The target was a bacterial YgiT-type zinc finger domain-containing protein.

Target sequence: MMTQCYFCKGKVMRQKVKVDFRWGTKLKVIESVPAGVCQQCGEKYFDSAVYKAMEKLASSRAKPAARLTVDVMKFKMGGAQ

Starting nanobody, numbered sequentially along the chain: QVQLVESGGGLVQAGGSLRLSCAASGSIFSISDAGWYRQAPGKERELVAAINSGGGTEYADSVKGRFTISRDNAKNTVYLQMNSLKPEDTAVYYCNFHVAASVGDLVRLGEYWGKGTPVTVSS

Here is the predicted structure of the unmutated complex.
């Protein structure tokens, strides 16, 4: 596993992370994914095998652990209503 | 660093066809998701078509039956075949990729947009 961040050269540590995985028009939230995480800039790095597992999981018919409702908001500059 | 380059836009008469291409450069492990968006003057950017790594597709209702999205994973390229073009299809077309970029033996996830390619459909 890489120990120095490709972008900022900060220390990279192994952690379990939550990934918002985009797959077509769908968003899949994948929990407990092993990653290297830069302690300086927060960049996340995955083994290629872990990425392939995420892709397979996103495409699978496996029963999800949970379902989320996600608001889609249109940006407005704050101010007078 | 990943960069996206669109091509294939231009001026065409109503009823004509165009084929847009979006090629990604850089160290790419996989493209999990790709799409085409368009923005007409004075309007918000809208989804036109999307394709996932498994080949599943989705289209805006306004283009179903006329447009086809496809991908060539060996070339890291996504296409939009636009048939039976109408003046209301006039817009700047942007590609969007969600990419697993290679960094040594690892990958990182990222979202990338093309700079846009103008399409004008004259009546």
């Amino acid at each position: 596993m890489m120990t120095q961040c490709y972008f900022c050269k900060g220390k990279v540590m192994r952690q379990k992370v939550k990934v918002d995985f985009r797959w077509g028009t769908k968003l899949k939230v994948i929990e407990s994914v092993p990653a290297g995480v830069c302690q300086q800039c927060g960049e996340k790095y995955f083994d290629s095998a872990v990425y392939k597992a995420m892709e397979k999981l996103a495409s699978s018919r496996a029963k999800p652990a949970a379902r989320l409702t996600v608001d889609v908001m249109k940006f407005k500059m704050g101010g007078a209503q | 660093q990943v960069q996206l380059v669109e091509s294939g836009g231009g001026l065409v008469q109503a009823g004509g066809s165009l084929r847009l291409s979006c090629a990604a450069s850089g160290s790419i492990f996989s493209i999990s998701d790709a799409g085409w968006y368009r923005q007409a003057p004075g309007k918000e950017r809208e989804l036109v078509a999307a394709i996932n790594s498994g080949g599943g597709t989705e289209y805006a209702d306004s283009v179903k039956g006329r447009f086809t999205i496809s991908r060539d994973n060996a070339k890291n390229t996504v296409y939009l075949q636009m048939n039976s073009l109408k003046p209301e299809d006039t817009a700047v077309y942007y590609c969007n990729f969600h990419v697993a970029a290679s960094v040594g033996d690892l990958v990182r996830l990222g979202e990338y947009w093309g700079k846009g390619t103008p399409v004008t459909v004259s009546s």

All structures and binding outcomes described here were predicted from modeled complexes, and none was measured.

## Variant 1: A100L + L109W

On this prediction, A100L + L109W would make binding much weaker. In the parent, the starting nanobody, both CDR3 residues lay against target Y51, and L109 also touched target F46. The variant could not be placed reliably, so its contacts were unknown. Two larger side chains may have crowded this aromatic patch, although neither could be blamed individually.

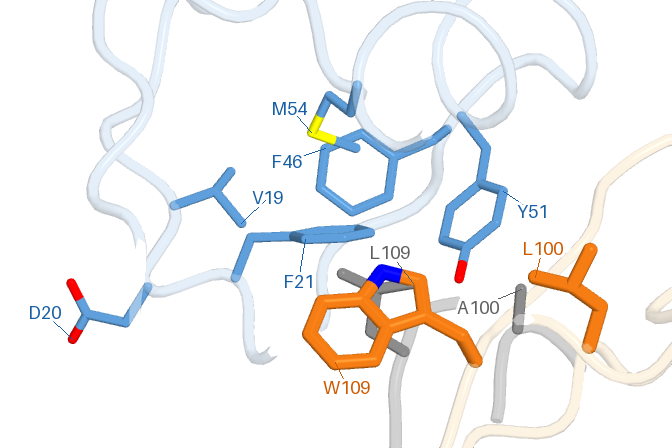
A100L + L109W near target F21, F46 and Y51, with old side chains in gray, new ones in orange and target residues in blue. Throughout, dashed lines are the polar contacts of just the one model drawn; some don't hold up in repeat predictions, and the text doesn't count them.

## Variant 2: N52F

N52F was predicted to weaken binding. In CDR2, N52 rested against target W23. Phenylalanine kept that contact and reached target G24, but S30 in CDR1 lost its contact with target Y51 and its hydrogen bond to target E55. Although aromatic rings often pair well, this one may have been too bulky to fit without disturbing the neighboring loop.

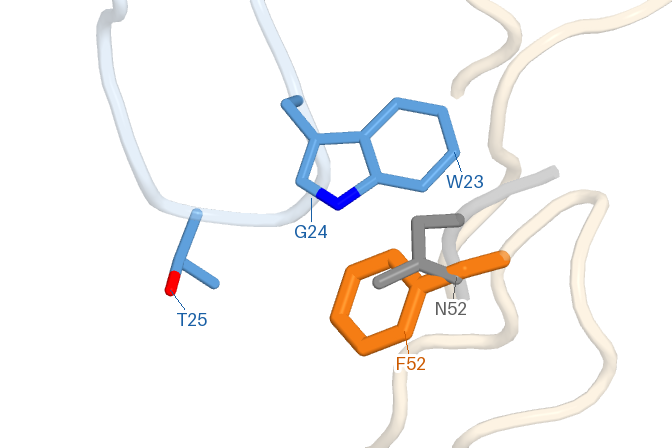
N52F beside target W23, G24 and T25.

## Variant 3: V107Y

The V107Y variant was modeled as a worse binder than the parent. V107 in CDR3 formed a backbone-to-backbone hydrogen bond with target F46 while nestling against F46 and Y51. With tyrosine, the binding geometry became uncertain. A backbone pairing holds a side chain close to its partner, which plausibly left room for valine but not for a large ring.

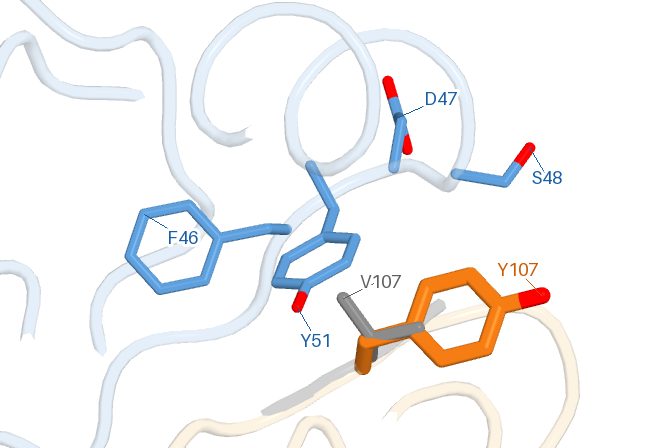
V107Y near target F46, D47, S48 and Y51.

## Variant 4: F29Q

According to the model, F29Q would make binding weaker. F29 in CDR1 covered helical target residues S48, Y51 and K52, whereas glutamine offered only a hydrogen bond to S48. Binder S30 also lost its hold on target Y51 and E55, and binder D33 its bond to the target G24 backbone. The new polar bond and scattered gains elsewhere apparently could not replace the ring's broad nonpolar contact.

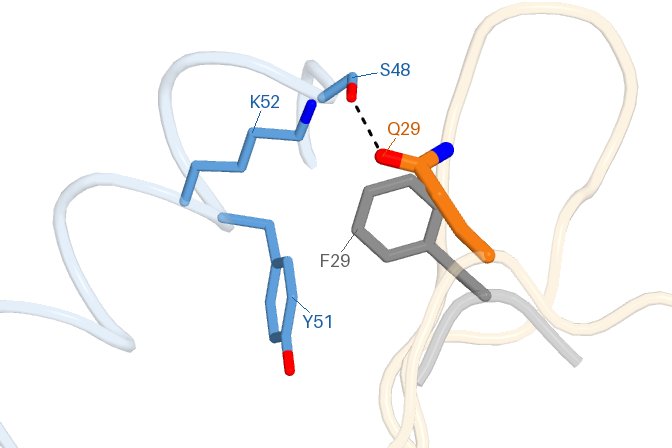
F29Q against target S48, Y51 and K52.

## Variant 5: L106Q

L106Q strengthened predicted binding. The CDR3 leucine had touched target M1, M2, Y45, F46 and D47. Glutamine retained the contacts with Y45 and F46 and hydrogen-bonded to D47, while binder D33 lost its bond to the target G24 backbone. An amide probably suited this mixed surface because it could lie along the aromatic residues and also satisfy a carboxylate. This variant became the parent.

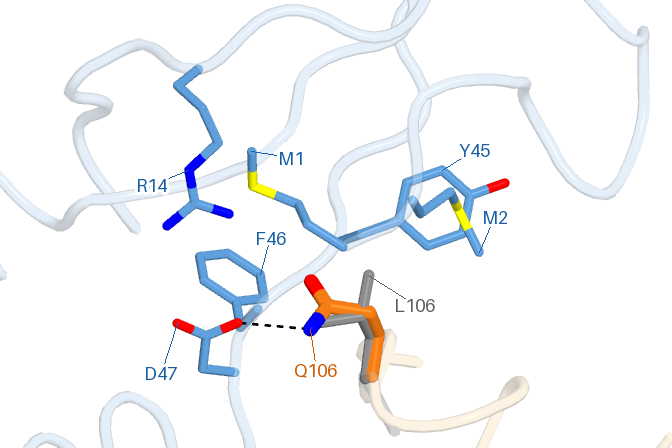
L106Q among target M1, M2, Y45, F46 and D47.

## Variant 6: F29W

The F29W variant was expected to bind less well than the parent. Tryptophan met the same target residues as phenylalanine, S48, Y51 and K52, and binder D33 regained its bond to the target G24 backbone, so the contacts did not explain the decline. Taken with F29Q, the result suggested that this CDR1 site was sensitive to shape as well as to nonpolar character.

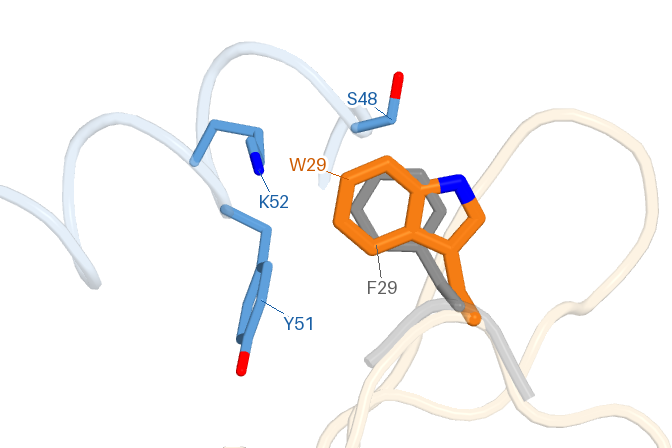
F29W against target S48, Y51 and K52.

## Variant 7: R108L

On this prediction, R108L would leave binding about the same. R108 in CDR3 touched target F7 and formed a salt bridge with target E43. Leucine gave up the charge pair but lay against F7, E43 and Y45, and several contacts shifted in and around the other loops. Nonpolar packing may have compensated for the salt bridge, which appeared dispensable. The parent kept its arginine.

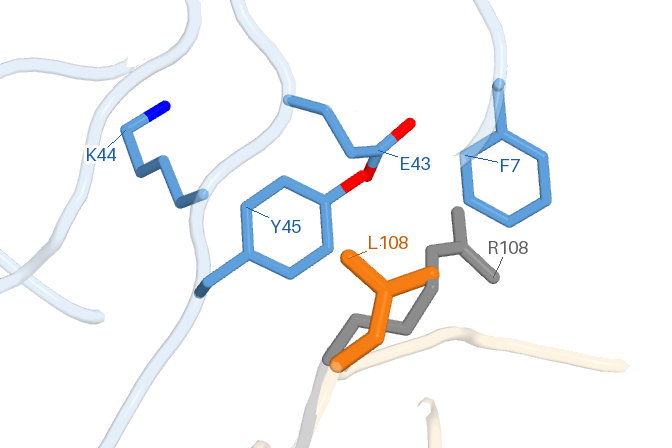
R108L near target F7, E43 and Y45.

## Variant 8: G54K

G54K made no appreciable difference to predicted binding. The CDR2 glycine only grazed target W23, whereas lysine lay against it. Binder S53 exchanged its packing on W23 for a hydrogen bond, and binder S30 lost its bond to target E55. These changes may have offset one another, and the mutation was not kept.

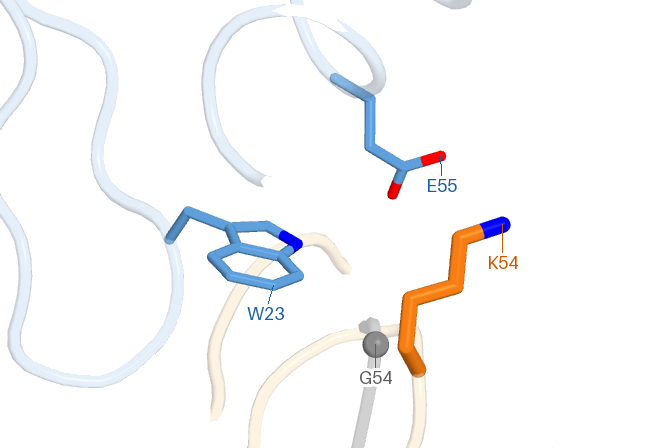
G54K near target W23 and E55.

## Variant 9: D33E + Q106F

The D33E + Q106F variant was a worse binder than the parent in the model. In CDR1, glutamate touched target W23 and G24 as aspartate had, but the adjacent S32 lost its bond to the target R22 backbone. In CDR3, phenylalanine contacted target M1, M2, F46 and D47, giving up Y45 and glutamine's hydrogen bond to D47. Either lost bond could have contributed.

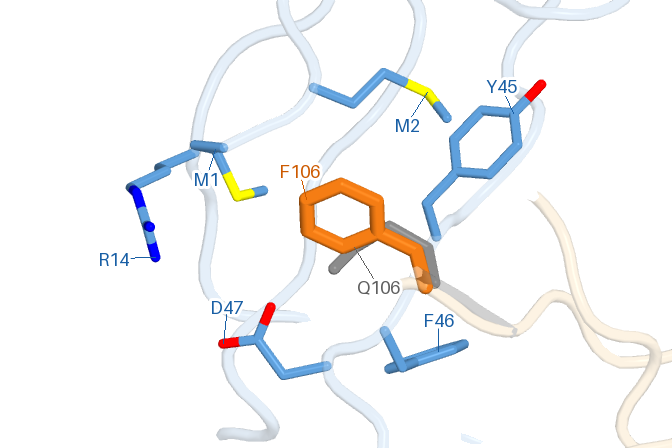
Q106F among target M1, M2, Y45, F46 and D47.

## Variant 10: G56S + A101V

By the model's estimate, G56S + A101V would make binding stronger. Position 56 in CDR2 had lacked a steady contact, and serine now met target W23. Position 101 in CDR3 made no lasting contact as either alanine or valine. Elsewhere in the binder, R108 gained packing on target E43, S53 left target W23, and S32 lost its bond to the target R22 backbone. The serine contact or an indirect effect of valine on its loop could have helped. Both mutations were carried forward.

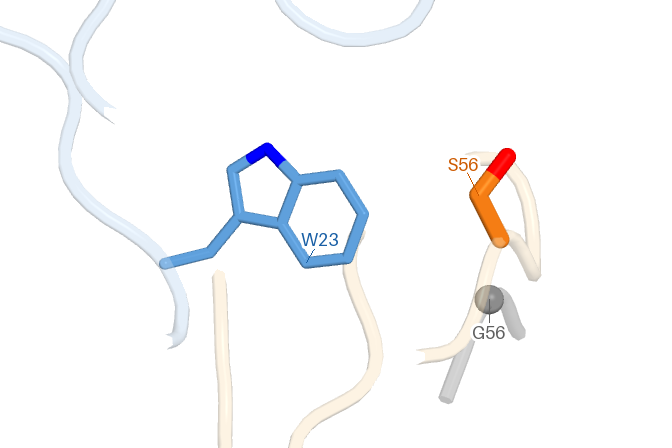
G56S beside target W23.

## Variant 11: S32N + S102P

S32N + S102P was predicted to strengthen binding. Asparagine in CDR1 rested on target F21, as serine had. Neither serine nor proline at CDR3 position 102 held a steady contact, but the neighboring V103 gained one with target Y45. Proline restricts the backbone and may have settled the loop in a useful shape, though its effect was not separated from that of asparagine. The double mutant became the parent.

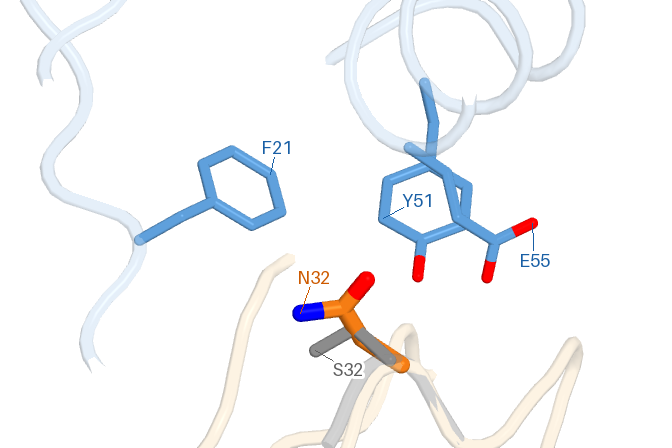
S32N near target F21, Y51 and E55.

## Variant 12: S53D + Q106F

The S53D + Q106F variant was computed to be a poorer binder than the parent. S53 in CDR2 lay against target E55, so aspartate brought two negative charges together. In this parent, Q106 hydrogen-bonded to both target D47 and the target M2 backbone, and phenylalanine could only pack against them. Repulsion and lost hydrogen bonds were both plausible costs.

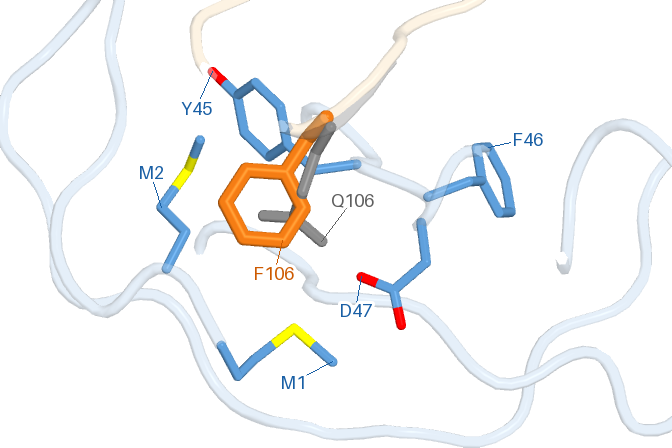
Q106F near target M1, M2, F46 and D47.

## Variant 13: H98D + R108H

On this prediction, H98D + R108H would make binding weaker. At CDR3 position 98, histidine and aspartate alike only brushed target R22, and no salt bridge appeared. H108 kept arginine's contact with target F7, added Y45 and hydrogen-bonded to E43, while binder N32 gained a bond to target Y51. These apparent gains left the decline unexplained.

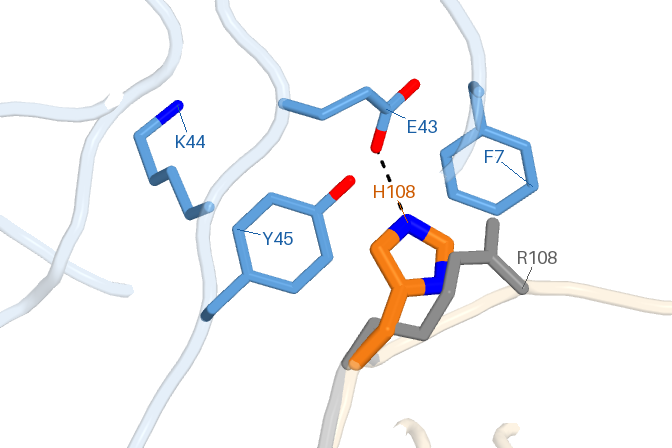
R108H near target F7, E43 and Y45.

## Variant 14: I51L

I51L left predicted binding essentially unchanged. Both isomers made only marginal contact with target W23 from CDR2, and binder E58 lost a contact with target G24. A conservative exchange at a position so little involved probably had little to alter. Isoleucine was retained.

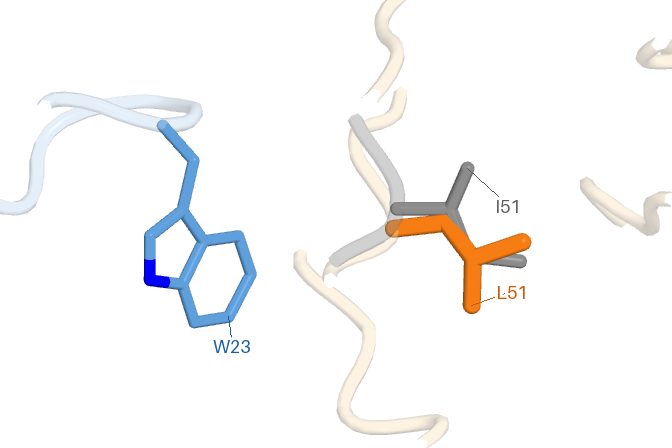
I51L near target W23.

## Variant 15: N52R

The N52R variant was modeled as binding less well than the parent. Arginine lay on target W23 as asparagine had, but binder A50 and S56 both lost contact with that ring, and binder E58 lost its salt bridge to target K26. Contacts gained by binder S30, L47 and H98 did not appear to compensate. Like phenylalanine earlier, the larger side chain seemed to cost interactions made by other residues.

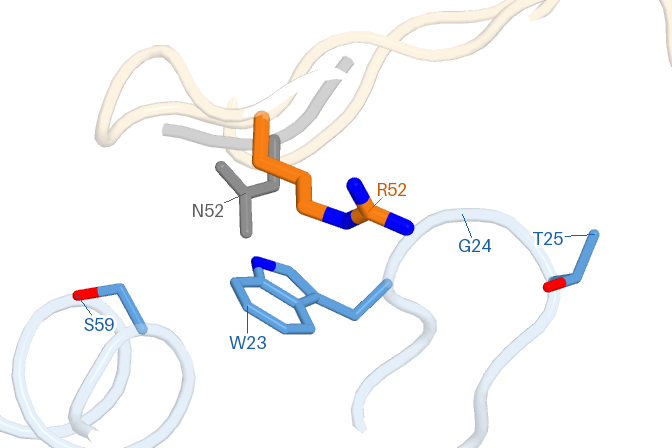
N52R near target W23, G24 and T25.

## Variant 16: D33S

According to the model, D33S would make binding stronger. The CDR1 aspartate had rested against target W23 without a hydrogen bond to the target. Serine preserved the contact and bonded to the target R22 backbone. A small neutral hydroxyl probably suited this spot because it could reach the main chain without holding a charge against the tryptophan. The mutation joined the parent.

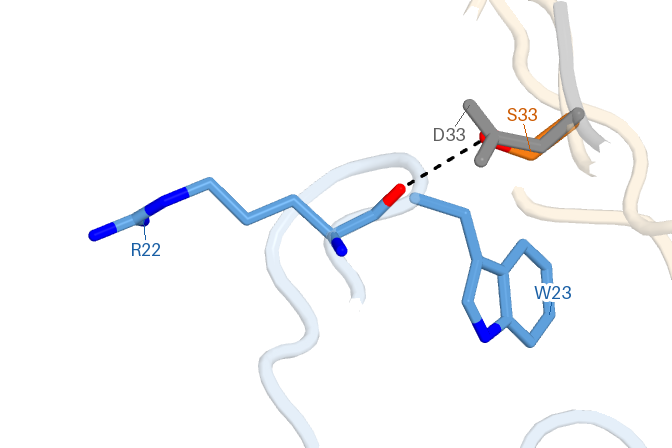
D33S beside target R22 and W23.

## Variant 17: G54H + R108H

G54H + R108H weakened predicted binding. In CDR2, histidine lay against target S59, which glycine had scarcely reached. In CDR3, H108 again touched target F7 and Y45, with a hydrogen bond to E43 replacing arginine's salt bridge. Loss of that bridge was an incomplete explanation, since leucine had done without it. Histidine may have fitted poorly at 108, but it was never tested alone.

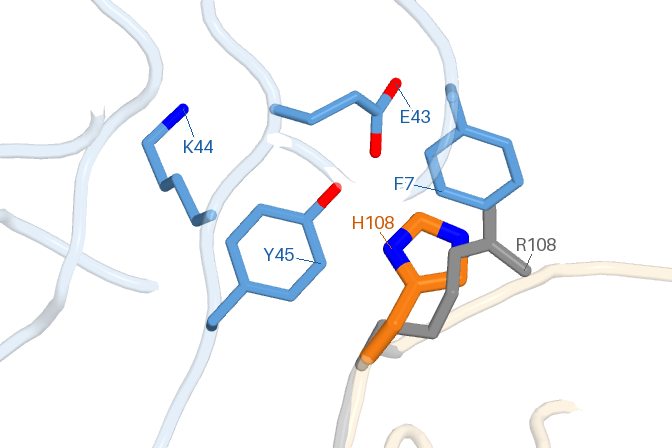
R108H alongside target F7, E43 and Y45.

## Variant 18: N52F

In this later background, the N52F variant was again predicted to be a worse binder than the parent. Phenylalanine took over asparagine's contact with target W23, while binder S56 lost its own. The result supported the inference that CDR2 position 52 had little room for a large side chain.

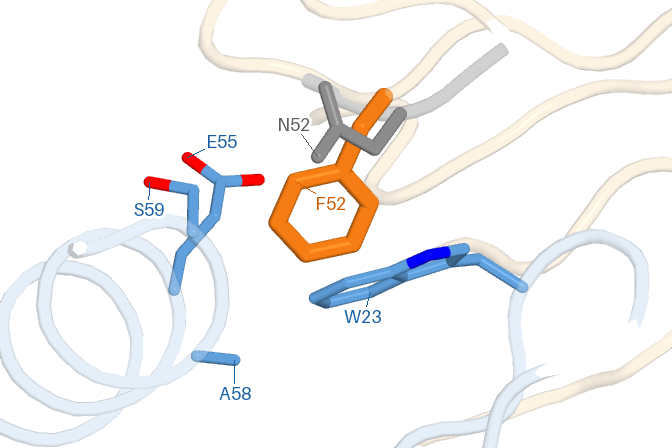
N52F near target W23, E55, A58 and S59.

## The resulting design

The best design was variant 16, which carried S32N + D33S + G56S + A101V + S102P + L106Q. It was predicted to bind far better than the starting nanobody, and its interface was modeled with confidence.

Final sequence: QVQLVESGGGLVQAGGSLRLSCAASGSIFSINSAGWYRQAPGKERELVAAINSGGSTEYADSVKGRFTISRDNAKNTVYLQMNSLKPEDTAVYYCNFHVAVPVGDQVRLGEYWGKGTPVTVSS

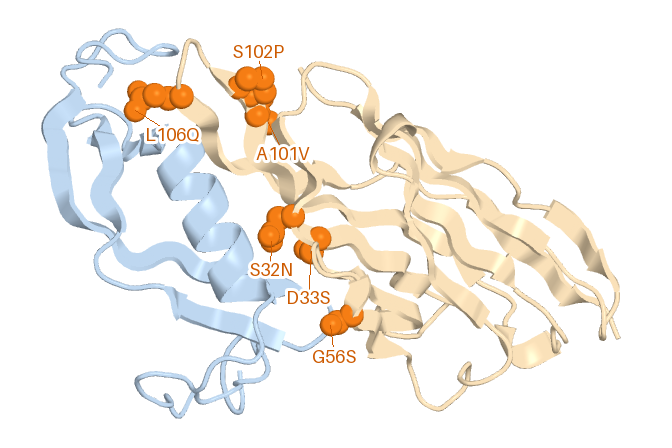
The final complex, with the target in pale blue, the binder in pale orange and side chains that differ from the start as orange spheres.

## What the target favored

The predictions favored a close fit to the target's aromatic surface at F46 and Y51. Binder V107 paired with the F46 backbone and, with L109, covered both rings, while A100 met Y51. Compact nonpolar side chains suited these positions, and both variants that enlarged them fared worse. On the target helix at S48, Y51 and K52, binder F29 was preferred to either glutamine or tryptophan, with S30 bonding to target Y51 and E55.

Around target W23, the models favored small, neutral side chains: binder A50, N52, S56 and S33, the last also bonding to the target R22 backbone. Binder E58 completed this region with hydrogen bonds to target T25 and a salt bridge to K26. Beside target D47, hydrogen-bonding glutamine was favored over leucine at binder position 106. Position 108 accepted arginine or leucine. N32, S56, V101 and P102 were supported only as members of pairs.

The predictions argued most directly against bulk at binder positions 52 and 107 and against replacing F29. With less certainty, because these mutations came in combinations, they also disfavored phenylalanine at 106, histidine at 108 and an acidic residue at 53 facing target E55.